# Mutating an antibody Fv against a helical face of an XRE family regulator

The binder covers a mostly helical surface of an XRE family transcriptional regulator from Bacillaceae. One long helix runs through the site, presenting acidic residues at one end, leucines in the middle, and a tyrosine and lysines farther along. Neighbouring helices and a short loop complete the patch.

Target sequence: MRELNLDDLLELADEEDKLLNKKLKISKIIYETMKERNLSMKKVADQIEGIGSANISRIVHGENYKINALLKVLELLDLELEVVSKKVEK

Starting Fv: VH: EVQLVESGGGLVQPGGSLRLSCAASEFSLSLYDMSWVRQAPGKGLEWVSVIDTEGNTAYADSVKGRFTISRDNSKNTLYLQMNSLRAEDTGVYYCARVWLGTLQYWGQGTLVTVSS VL: DIQMTQSPSSLSASVGDRVTITCQASQDIGTDLNWYQQKPGKAPKLLIFDYKNLQTGVPSRFSASGSGTDFTFTISSLQPEDIATYYCHQHHTVHTTFGQGTRLEIK

Folding the sequences together gives this model.
């Protein structure tokens, strides 16, 4: 069994930061849209069956949430998720 | 859990300098705006400074030109360099993590006393 | 800078009472208003952000309302552990400001 060295630990931490950074960008867009529409986390949750305020809080704070919860919130807010390929540069 | 630990406070004479540190753990300091807030003994909270994720800074008028906020992302540490200290700068200094305009998490503070 | 005025400066109430604290901004700040609790000898703690969103783990007896310049913070049934000073906080501008605080005591 291979032990992790310092470089491996630093790389793992860096990848978690990159993941969190992406979630925080999504969180900011969602939250700013909620504010523009005068929607609290509770009011958003009340309008989506099966979604509680805790789910909205996790999305707003970049925590772990199910993709289905995110997609339901995006639909309520008239937001769209688009997945694009990273270009391979020559 | 998110933790912020301030240090570097102490007793200093008017006109002196101190450098405060705020060590962050359980999150990367580079991903959030960070702020300093102070509280004079028996008084309310007063915002001091903020640094955003791009390194832009802002200061309360009472400290502008004398205080400098900075951070070292490699050490996950926020700093406040305080120069030309005055008696009215006496207080407990808190660092805080900023998200969506809120001061989500606060340290426990470090006391700065400016007295002859 | 935007001035934030809290009322009252202090109050005493009994366990179970409804407590109301108000905060007035010197100009329209929309909904950019937070509430913090500071227990004696401790750092402040976020309770409510953008006037109506309850921070995770905060009991439902805490609530807030208002917009523009006039904001209200309410504890529906005061508990012994709610002894603290409460601050409102505007973040409408980069030069964010706090109210002067409201010290709450139990009779």
């Amino acid at each position: 069994m291979r032990e992790l060295n310092l470089d491996d630990l630093l790389e793992l931490a860096d990848e978690e930061d990159k993941l969190l950074n992406k979630k925080l960008k999504i969180s900011k867009i969602i939250y700013e849209t909620m504010k523009e529409r005068n929607l609290s986390m509770k009011k958003v949750a009340d309008q989506i069956e099966g979604i509680g305020s805790a789910n909205i809080s996790r999305i707003v704070h970049g925590e772990n949430y199910k993709i289905n919860a995110l997609l339901k919130v995006l639909e309520l807010l008239d937001l769209e998720l688009e997945v694009v390929s990273k270009k391979v540069e020559k | 859990e998110v933790q912020l630990v301030e240090s570097g406070g102490g007793l200093v004479q008017p006109g002196g300098s101190l450098r405060l540190s705020c060590a962050a753990s359980e999150f990367s300091l580079s991903l959030y705006d960070m702020s300093w807030v102070r509280q004079a003994p028996g008084k309310g909270l007063e915002w001091v400074s903020v640094i955003d994720t791009e390194g832009n800074t802002a200061y309360a008028d009472s400290v502008k030109g004398r205080f400098t906020i900075s951070r070292d992302n490699s050490k996950n540490t926020l700093y406040l360099q305080m120069n030309s200290l005055r008696a009215e700068d006496t207080g407990v200094y808190y660092c805080a993590r900023v998200w969506l305009g809120t001061l989500q998490y606060w340290g426990q503070g470090t006391l700065v006393t400016v007295s002859s | 800078d935007i001035q934030m005025t809290q009322s009252p400066s202090s109050l005493s109430a009994s366990v179970g009472d409804r407590v109301t604290i108000t905060c007035q901004a010197s100009q329209d700040i929309g909904t950019d208003l937070n509430w913090y609790q500071q227990k004696p000898g401790k750092a402040p703690k976020l309770l409510i952000f953008d006037y109506k969103n309850l921070q995770t783990g905060v009991p439902s007896r805490f609530s807030a309302s208002g917009s523009g310049t006039d904001f209200t913070f309410t504890i529906s049934s005061l508990q012994p552990e709610d002894i603290a000073t409460y601050y409102c906080h505007q973040h409408h501008t980069v030069h964010t400001t706090f109210g002067q605080g409201t010290r709450l005591e139990i009779k």

Every verdict on binding comes from a predicted interface, and the structures too are computed, not measured. Numbering is sequential along each chain. Binder residues carry VH or VL, and all others belong to the target. Each variant is built on and compared with the reference, the best design up to that point.

## 1. VL Thr31→Gln + VL His91→Glu

VL Thr31 in CDR-L1 grazes target Lys35 and Asn38, and VL His91 in CDR-L3 only brushes Lys35. Predicted binding is greatly reduced, and the complex cannot be modelled reliably. Such faint original contacts do not explain so large a loss.

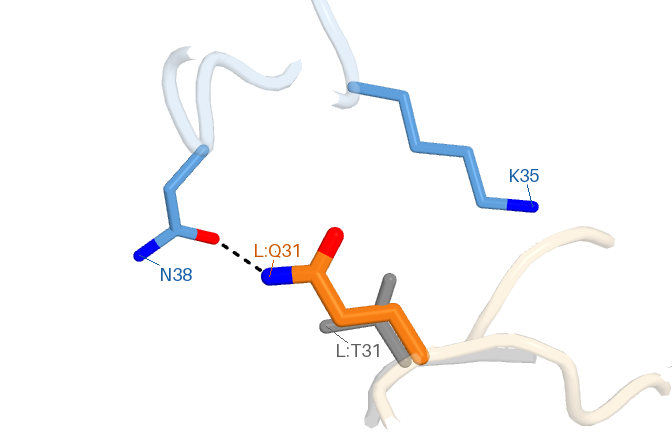
VL Thr31→Gln beside target Lys35 and Asn38, with the old side chain gray, the new one orange and target residues blue, as in all close-ups. Dashes in these pictures mark polar contacts in a single prediction; the text counts only contacts that most of the models share.

## 2. VH Tyr32→Gly + VL Lys52→Arg

VH Tyr32 in CDR-H1 rests against target Leu24, while VL Lys52 in CDR-L2 skims Ser40. The variant scores far below the reference, with no dependable placement. Stripping the ring from a hydrophobic contact looks more disruptive than exchanging two basic residues, though the effects are not separated.

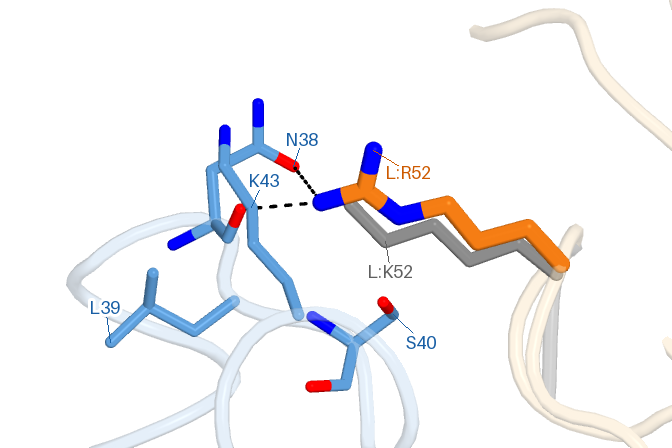
VL Lys52→Arg near target Asn38, Leu39, Ser40 and Lys43.

## 3. VH Trp99→Lys + VL Phe49→Ile + VL His91→Gln

VH Trp99 in CDR-H3 covers target Leu24 and hydrogen-bonds to the Val60 backbone. Framework residue VL Phe49 lies against Tyr31 and Met41, and VL His91 is marginal to Lys35. The combination is predicted to be severely damaging, and its docking is uncertain. Two aromatic contacts go at once, and lysine is probably a poor partner for Leu24.

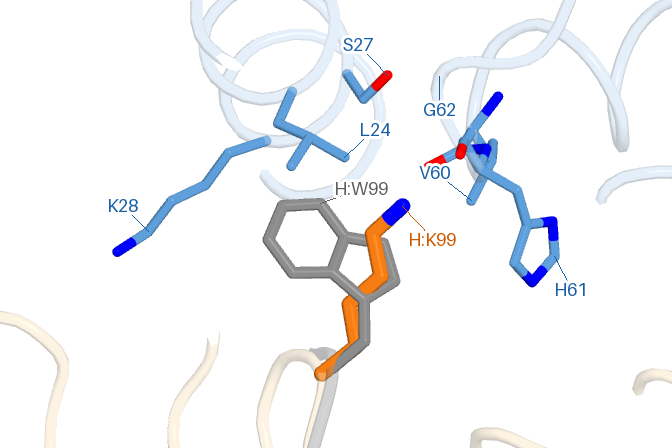
VH Trp99→Lys overlaid on the reference pose, with target Leu24, Lys28 and Val60 among the residues drawn.

## 4. VL Asp50→Asn + VL Lys52→Leu + VL His91→Arg

VL Asp50 in CDR-L2 hydrogen-bonds to target Tyr31 and forms a salt bridge with Lys35, nestling against both. VL Lys52 and VL His91 lightly touch Ser40 and Lys35, respectively. This is expected to be a weaker binder.

VL Asn50 keeps the packing but neither polar bond, and VL Asn53 also loses its hydrogen bond to Tyr31. VL Leu52 leans on Ser40, while VL Arg91 finds no lasting partner. The thinner polar network is the likely cost.

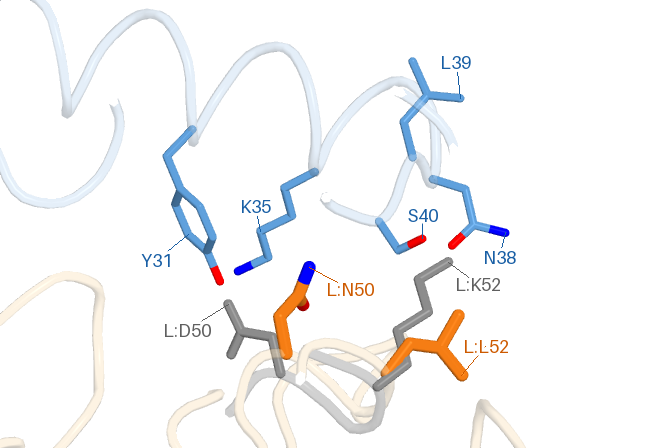
VL Asp50→Asn and VL Lys52→Leu around target Tyr31, Lys35 and Ser40.

## 5. VL Asp32→Leu + VL Asp50→Val

Both aspartates form salt bridges with target Lys35, and VL Asp50 also bonds to Tyr31. The variant falls far below the reference in predicted binding and yields no trustworthy complex. Hydrophobic replacements would leave the lysine without either countercharge.

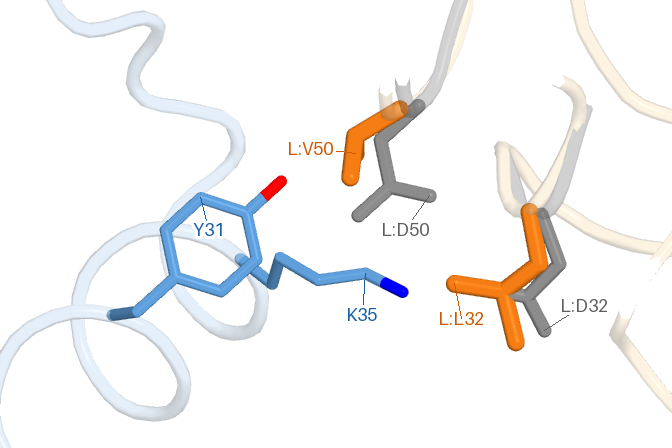
VL Asp32→Leu and VL Asp50→Val overlaid on the reference pose beside target Tyr31 and Lys35.

## 6. VH Leu100→Tyr + VL Asp50→Glu

VH Leu100 in CDR-H3 sits against target Lys28 and Tyr31, and VL Asp50 links Tyr31 and Lys35. Predicted binding is sharply reduced, with the binder's position unresolved. Charge is preserved, so two larger side chains may simply crowd Tyr31.

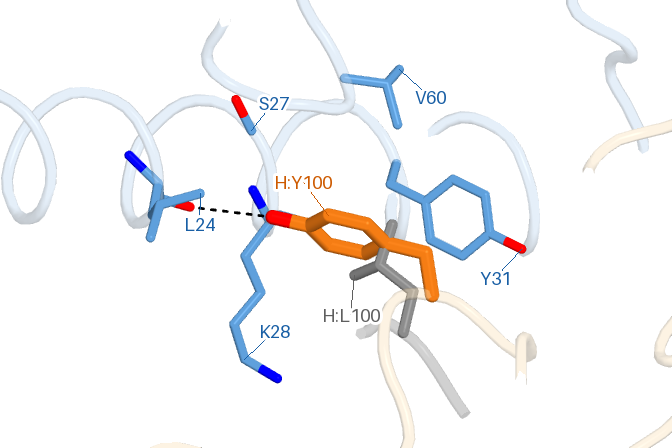
VH Leu100→Tyr among target Leu24, Ser27, Lys28, Tyr31 and Val60.

## 7. VH Ser30→Lys + VH Gly101→Asp

Neither VH Ser30 in CDR-H1 nor VH Gly101 in CDR-H3 makes a persistent target contact. The pair is predicted to be advantageous and becomes the reference.

VH Lys30 reaches target Asp17, lying against it and forming a salt bridge, while VH Asp101 stays unengaged. A positive charge at the helix's acidic end is the plausible source of the gain, although it is not tested alone.

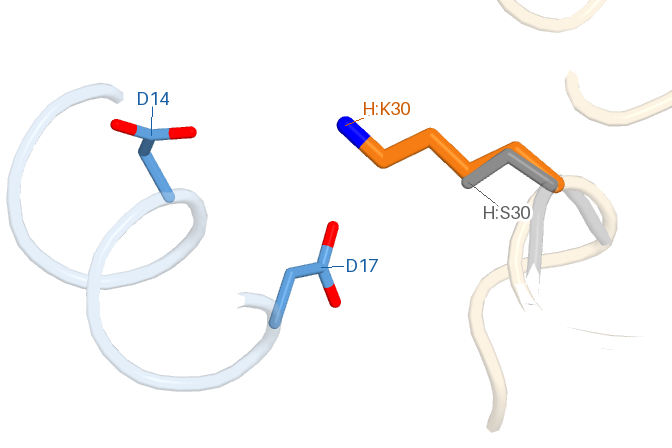
VH Ser30→Lys near target Asp14 and Asp17.

## 8. VH Leu31→Phe + VL Thr31→Ala

VH Leu31 in CDR-H1 fits against target Asp17, Leu20 and Asn21, and VL Thr31 grazes Lys35 and Asn38. This variant scores below the reference.

VH Phe31 keeps those neighbours and adds Leu24, whereas VL Ala31 loses touch with the target. The contacts give no clear cause, and a wider reach evidently does not guarantee a gain.

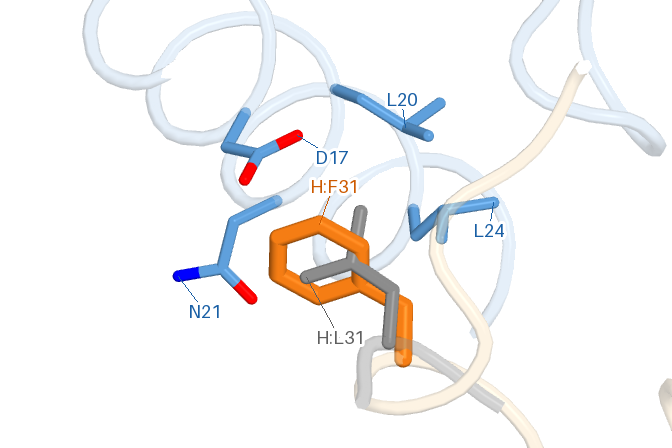
VH Leu31→Phe beside target Asp17, Leu20, Asn21 and Leu24.

## 9. VL Thr31→Asp + VL Asp32→Asn + VL Asp50→Ser

VL Thr31 borders target Lys35, both aspartates pair with that lysine, and VL Asp50 also holds Tyr31. A much weaker binder is expected.

The pose shifts: VL Asp31 meets Ser40 and the Met41 backbone, while VL Asn32 and VL Ser50 make only glancing contacts. VL Phe49 leaves Tyr31 and Met41, and VH Trp99 loses its Val60 bond. New contacts, including a salt bridge from VH Asp33 to Lys28, do not compensate. The original acids probably help fix the binder's orientation.

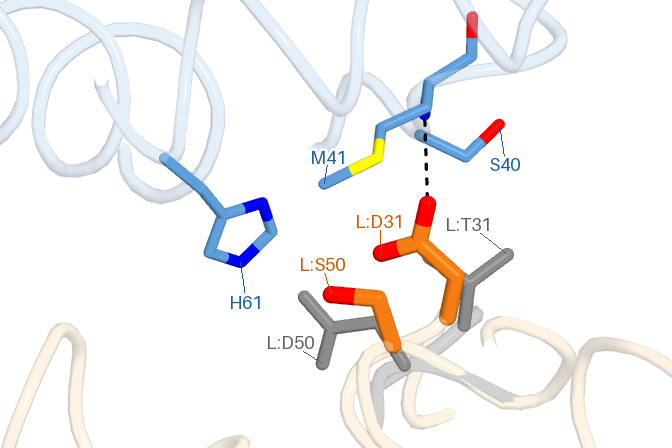
VL Asp50→Ser and VL Thr31→Asp near target Ser40, Met41 and His61, with the reference binder overlaid on the variant's pose.

## 10. VH Leu31→Asn + VL Asp32→Glu + VL Leu54→Ile

VH Leu31 contacts target Asp17, Leu20 and Asn21, VL Asp32 pairs with Lys35, and VL Leu54 in CDR-L2 skims Met41. Together the mutations are predicted to be damaging.

VH Asn31 hydrogen-bonds to Asp17 and Asn21 but gives up Leu20, and VH Lys30 no longer lies against Asp17. VL Glu32 keeps its salt bridge while VL Asp50 loses its own, and VL Ile54 remains peripheral. Lost packing or disturbed pairing at Lys35 could be responsible.

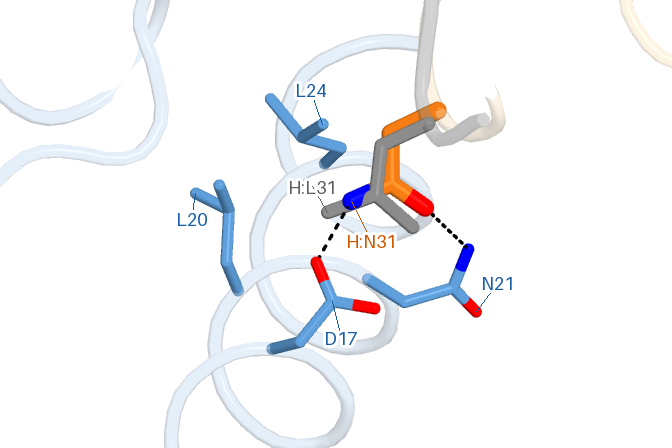
VH Leu31→Asn facing target Asp17, Leu20, Asn21 and Leu24.

## 11. VH Tyr32→Ile + VL Asp50→Tyr

VH Tyr32 covers target Leu24, and VL Asp50 engages Tyr31 and Lys35. The variant scores far below the reference, and no reliable arrangement emerges. Isoleucine may not reproduce the ring's fit, and tyrosine puts neutral bulk where an acid sat.

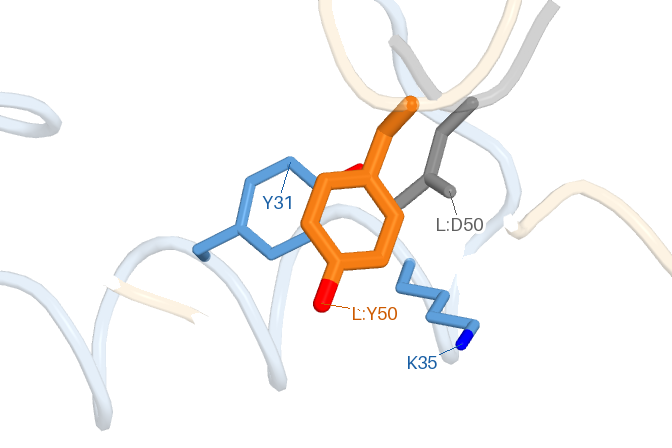
VL Asp50→Tyr next to target Tyr31 and Lys35.

## 12. VH Gln104→Ala + VL Asn53→Leu

VH Gln104 in CDR-H3 brushes target His61. VL Asn53 in CDR-L2 hydrogen-bonds to Tyr31 and the Met41 backbone and also rests on Met41. Predicted binding drops steeply, leaving the pose in doubt. Leucine's side chain can make neither hydrogen bond, so it is the likelier culprit.

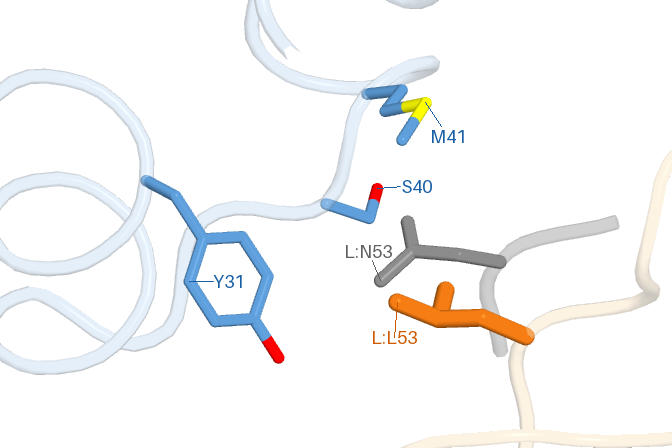
VL Asn53→Leu beside target Tyr31, Ser40 and Met41.

## 13. VH Gln104→Phe

VH Gln104 makes only that slight contact with target His61. Predicted binding is improved, and this variant takes over as the reference.

VH Phe104 settles against His61, while VL Phe49 gives up its contact there. The gain belongs to this one mutation, probably because a flat ring offers the imidazole more surface than flexible glutamine does.

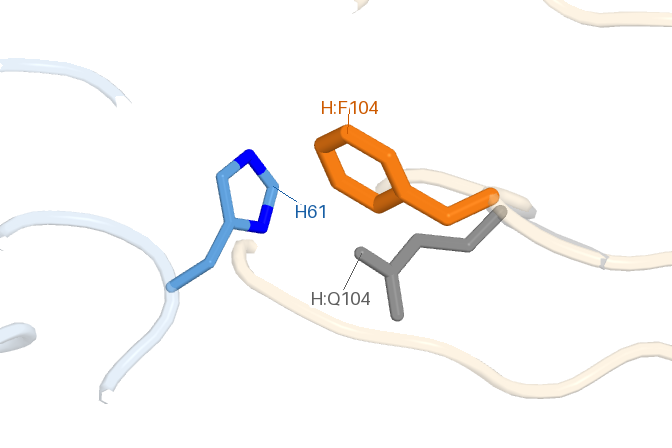
VH Gln104→Phe beside target His61.

## 14. VH Tyr32→Ser

The only target residue VH Tyr32 rests on is Leu24. Changing it is predicted to be highly damaging, and the binder cannot be placed with confidence.

This isolates the position's importance. Together with the glycine and isoleucine variants, it suggests that the large ring is needed to cover Leu24, and perhaps to support CDR-H1.

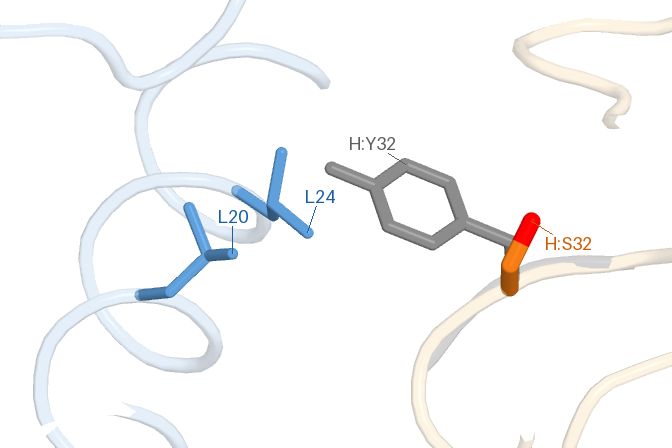
VH Tyr32→Ser overlaid on the reference pose near target Leu20 and Leu24.

## 15. VH Lys30→Arg + VL Tyr51→Ala + VL Lys52→Glu

In the current reference, VH Lys30 lies against target Asp17, VL Tyr51 in CDR-L2 hydrogen-bonds to Asn38, and VL Lys52 sits near the like-charged Lys43. The variant scores above the reference and replaces it.

VH Arg30 forms salt bridges with both Asp14 and Asp17. VL Glu52 pairs with Lys43 and also touches and hydrogen-bonds to Ser40, while VL Ala51 drops out of contact. Better charge matching at both ends likely outweighs the lost Asn38 bond, but the individual shares are unknown.

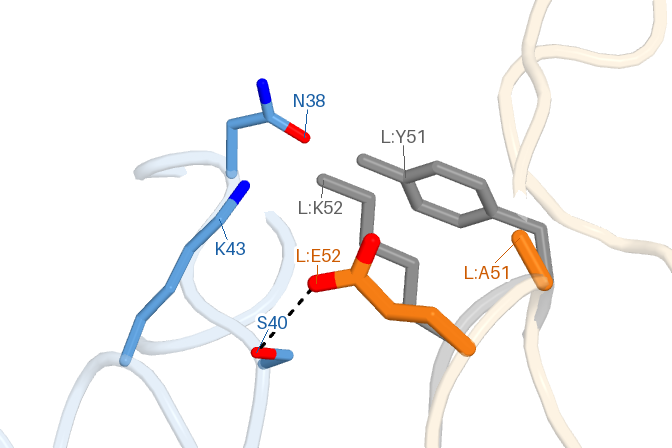
VL Lys52→Glu and VL Tyr51→Ala near target Asn38, Ser40 and Lys43.

## 16. VH Leu100→Ser

VH Leu100 now leans on target Tyr31. The serine version is expected to be a weaker binder.

VH Ser100 still touches Tyr31, but VH Trp99 trades its Leu24 contact and Val60 backbone bond for packing with Ser27, Tyr31 and Val60. Leucine thus seems to help hold the neighbouring tryptophan in place.

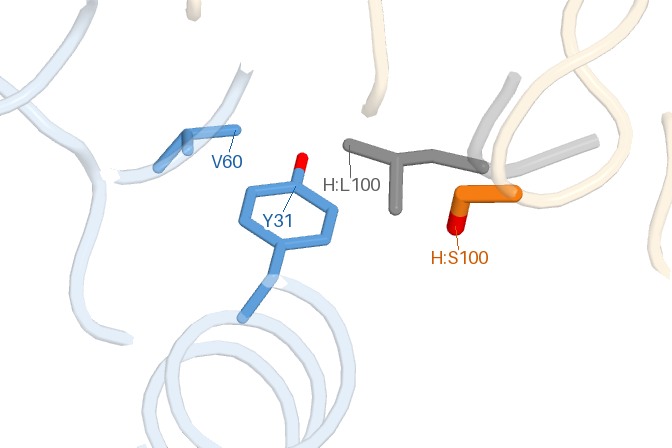
VH Leu100→Ser near target Tyr31 and Val60.

## 17. VH Leu31→His + VL Glu52→Gln + VL Leu54→Tyr

VH Leu31 meets target Asp17, Leu20 and Asn21, VL Glu52 engages Ser40 and Lys43, and VL Leu54 grazes Met41. The set is predicted to be tolerated, with binding about unchanged, so the reference stays.

VH His31 keeps the packing and adds Leu24 and a hydrogen bond to Asp17. VL Gln52 still touches Ser40 and hydrogen-bonds to Asn38 and Lys43, while VL Tyr54 remains marginal. These additions may offset the lost salt bridges to Lys43 and Asp14, and the lost bond from VL Thr56 to Ser57.

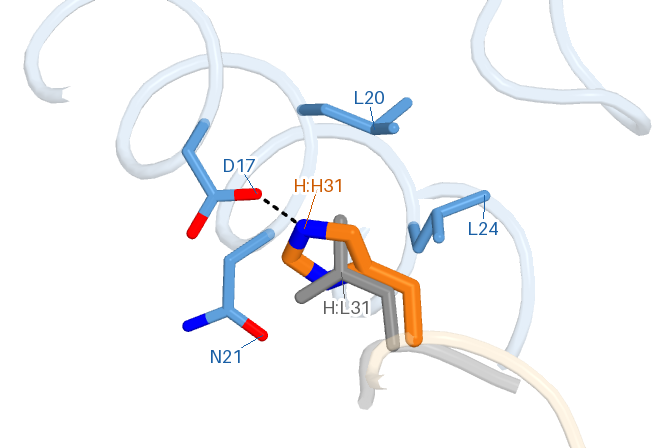
VH Leu31→His against target Asp17, Leu20, Asn21 and Leu24.

## 18. VL Asp32→Tyr + VL Glu52→Trp + VL Asn53→Tyr

VL Asp32 pairs with target Lys35 and VL Glu52 with Lys43, while VL Asn53 bonds to Tyr31 and the Met41 backbone. Predicted binding is greatly reduced.

VL Tyr32 touches Lys35 and bonds to its backbone, VL Tyr53 bonds to the Met41 and Lys42 backbones but not Tyr31, and VL Trp52 has no stable contact. VL Asp50 also releases Lys35, and VL Thr56 loses Ser57. Backbone hydrogen bonds apparently cannot replace the charge pairs.

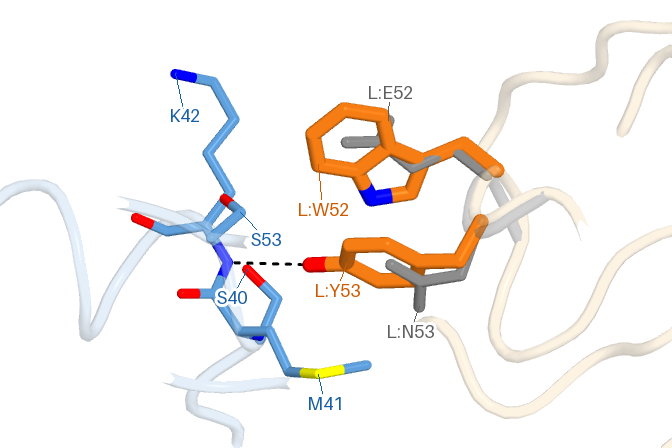
VL Asn53→Tyr and VL Glu52→Trp near target Ser40, Met41, Lys42 and Ser53, with the reference binder overlaid on the variant's pose.

## The resulting design and what the target wants

Variant 15 is the best overall, with a confidently modelled interface and far better predicted binding than the start. It carries VH Ser30→Arg + VH Gly101→Asp + VH Gln104→Phe + VL Tyr51→Ala + VL Lys52→Glu.

Final Fv: VH: EVQLVESGGGLVQPGGSLRLSCAASEFSLRLYDMSWVRQAPGKGLEWVSVIDTEGNTAYADSVKGRFTISRDNSKNTLYLQMNSLRAEDTGVYYCARVWLDTLFYWGQGTLVTVSS VL: DIQMTQSPSSLSASVGDRVTITCQASQDIGTDLNWYQQKPGKAPKLLIFDAENLQTGVPSRFSASGSGTDFTFTISSLQPEDIATYYCHQHHTVHTTFGQGTRLEIK

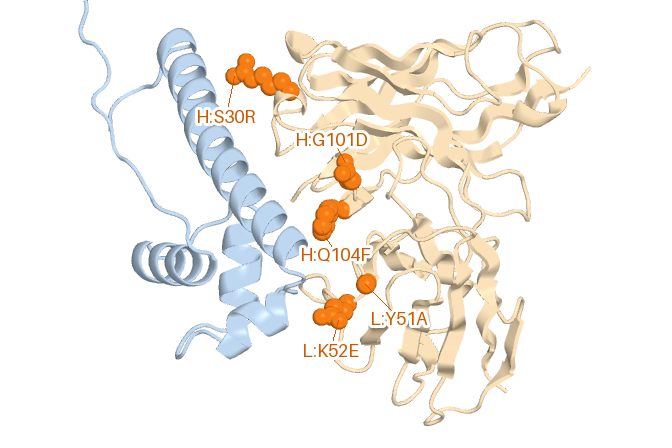
The final complex, with the target pale blue, the binder pale orange and side chains that differ from the start as orange spheres.

The predictions favor a hydrophobic middle flanked by matched charges. In the middle, that means VH Tyr32 and VH Trp99 over target Leu24, VH Leu100 against Tyr31, VL Phe49 against Tyr31 and Met41, and VH Phe104 on His61. Single mutations support the choices at VH 32, 100 and 104, while the rest are inferred from combinations.

At the acidic end, they favor a basic VH 30 facing Asp14 and Asp17, with leucine or possibly histidine at VH 31. At the basic end, they favor aspartates at VL 32 and 50 for Lys35, glutamate or possibly glutamine at VL 52 for Lys43, and VL Asn53 linking Tyr31 to the Met41 backbone.

The changes they disfavor are shrinking the central hydrophobic side chains, adding bulk around target Tyr31, and neutralizing or lengthening the acids beside Lys35.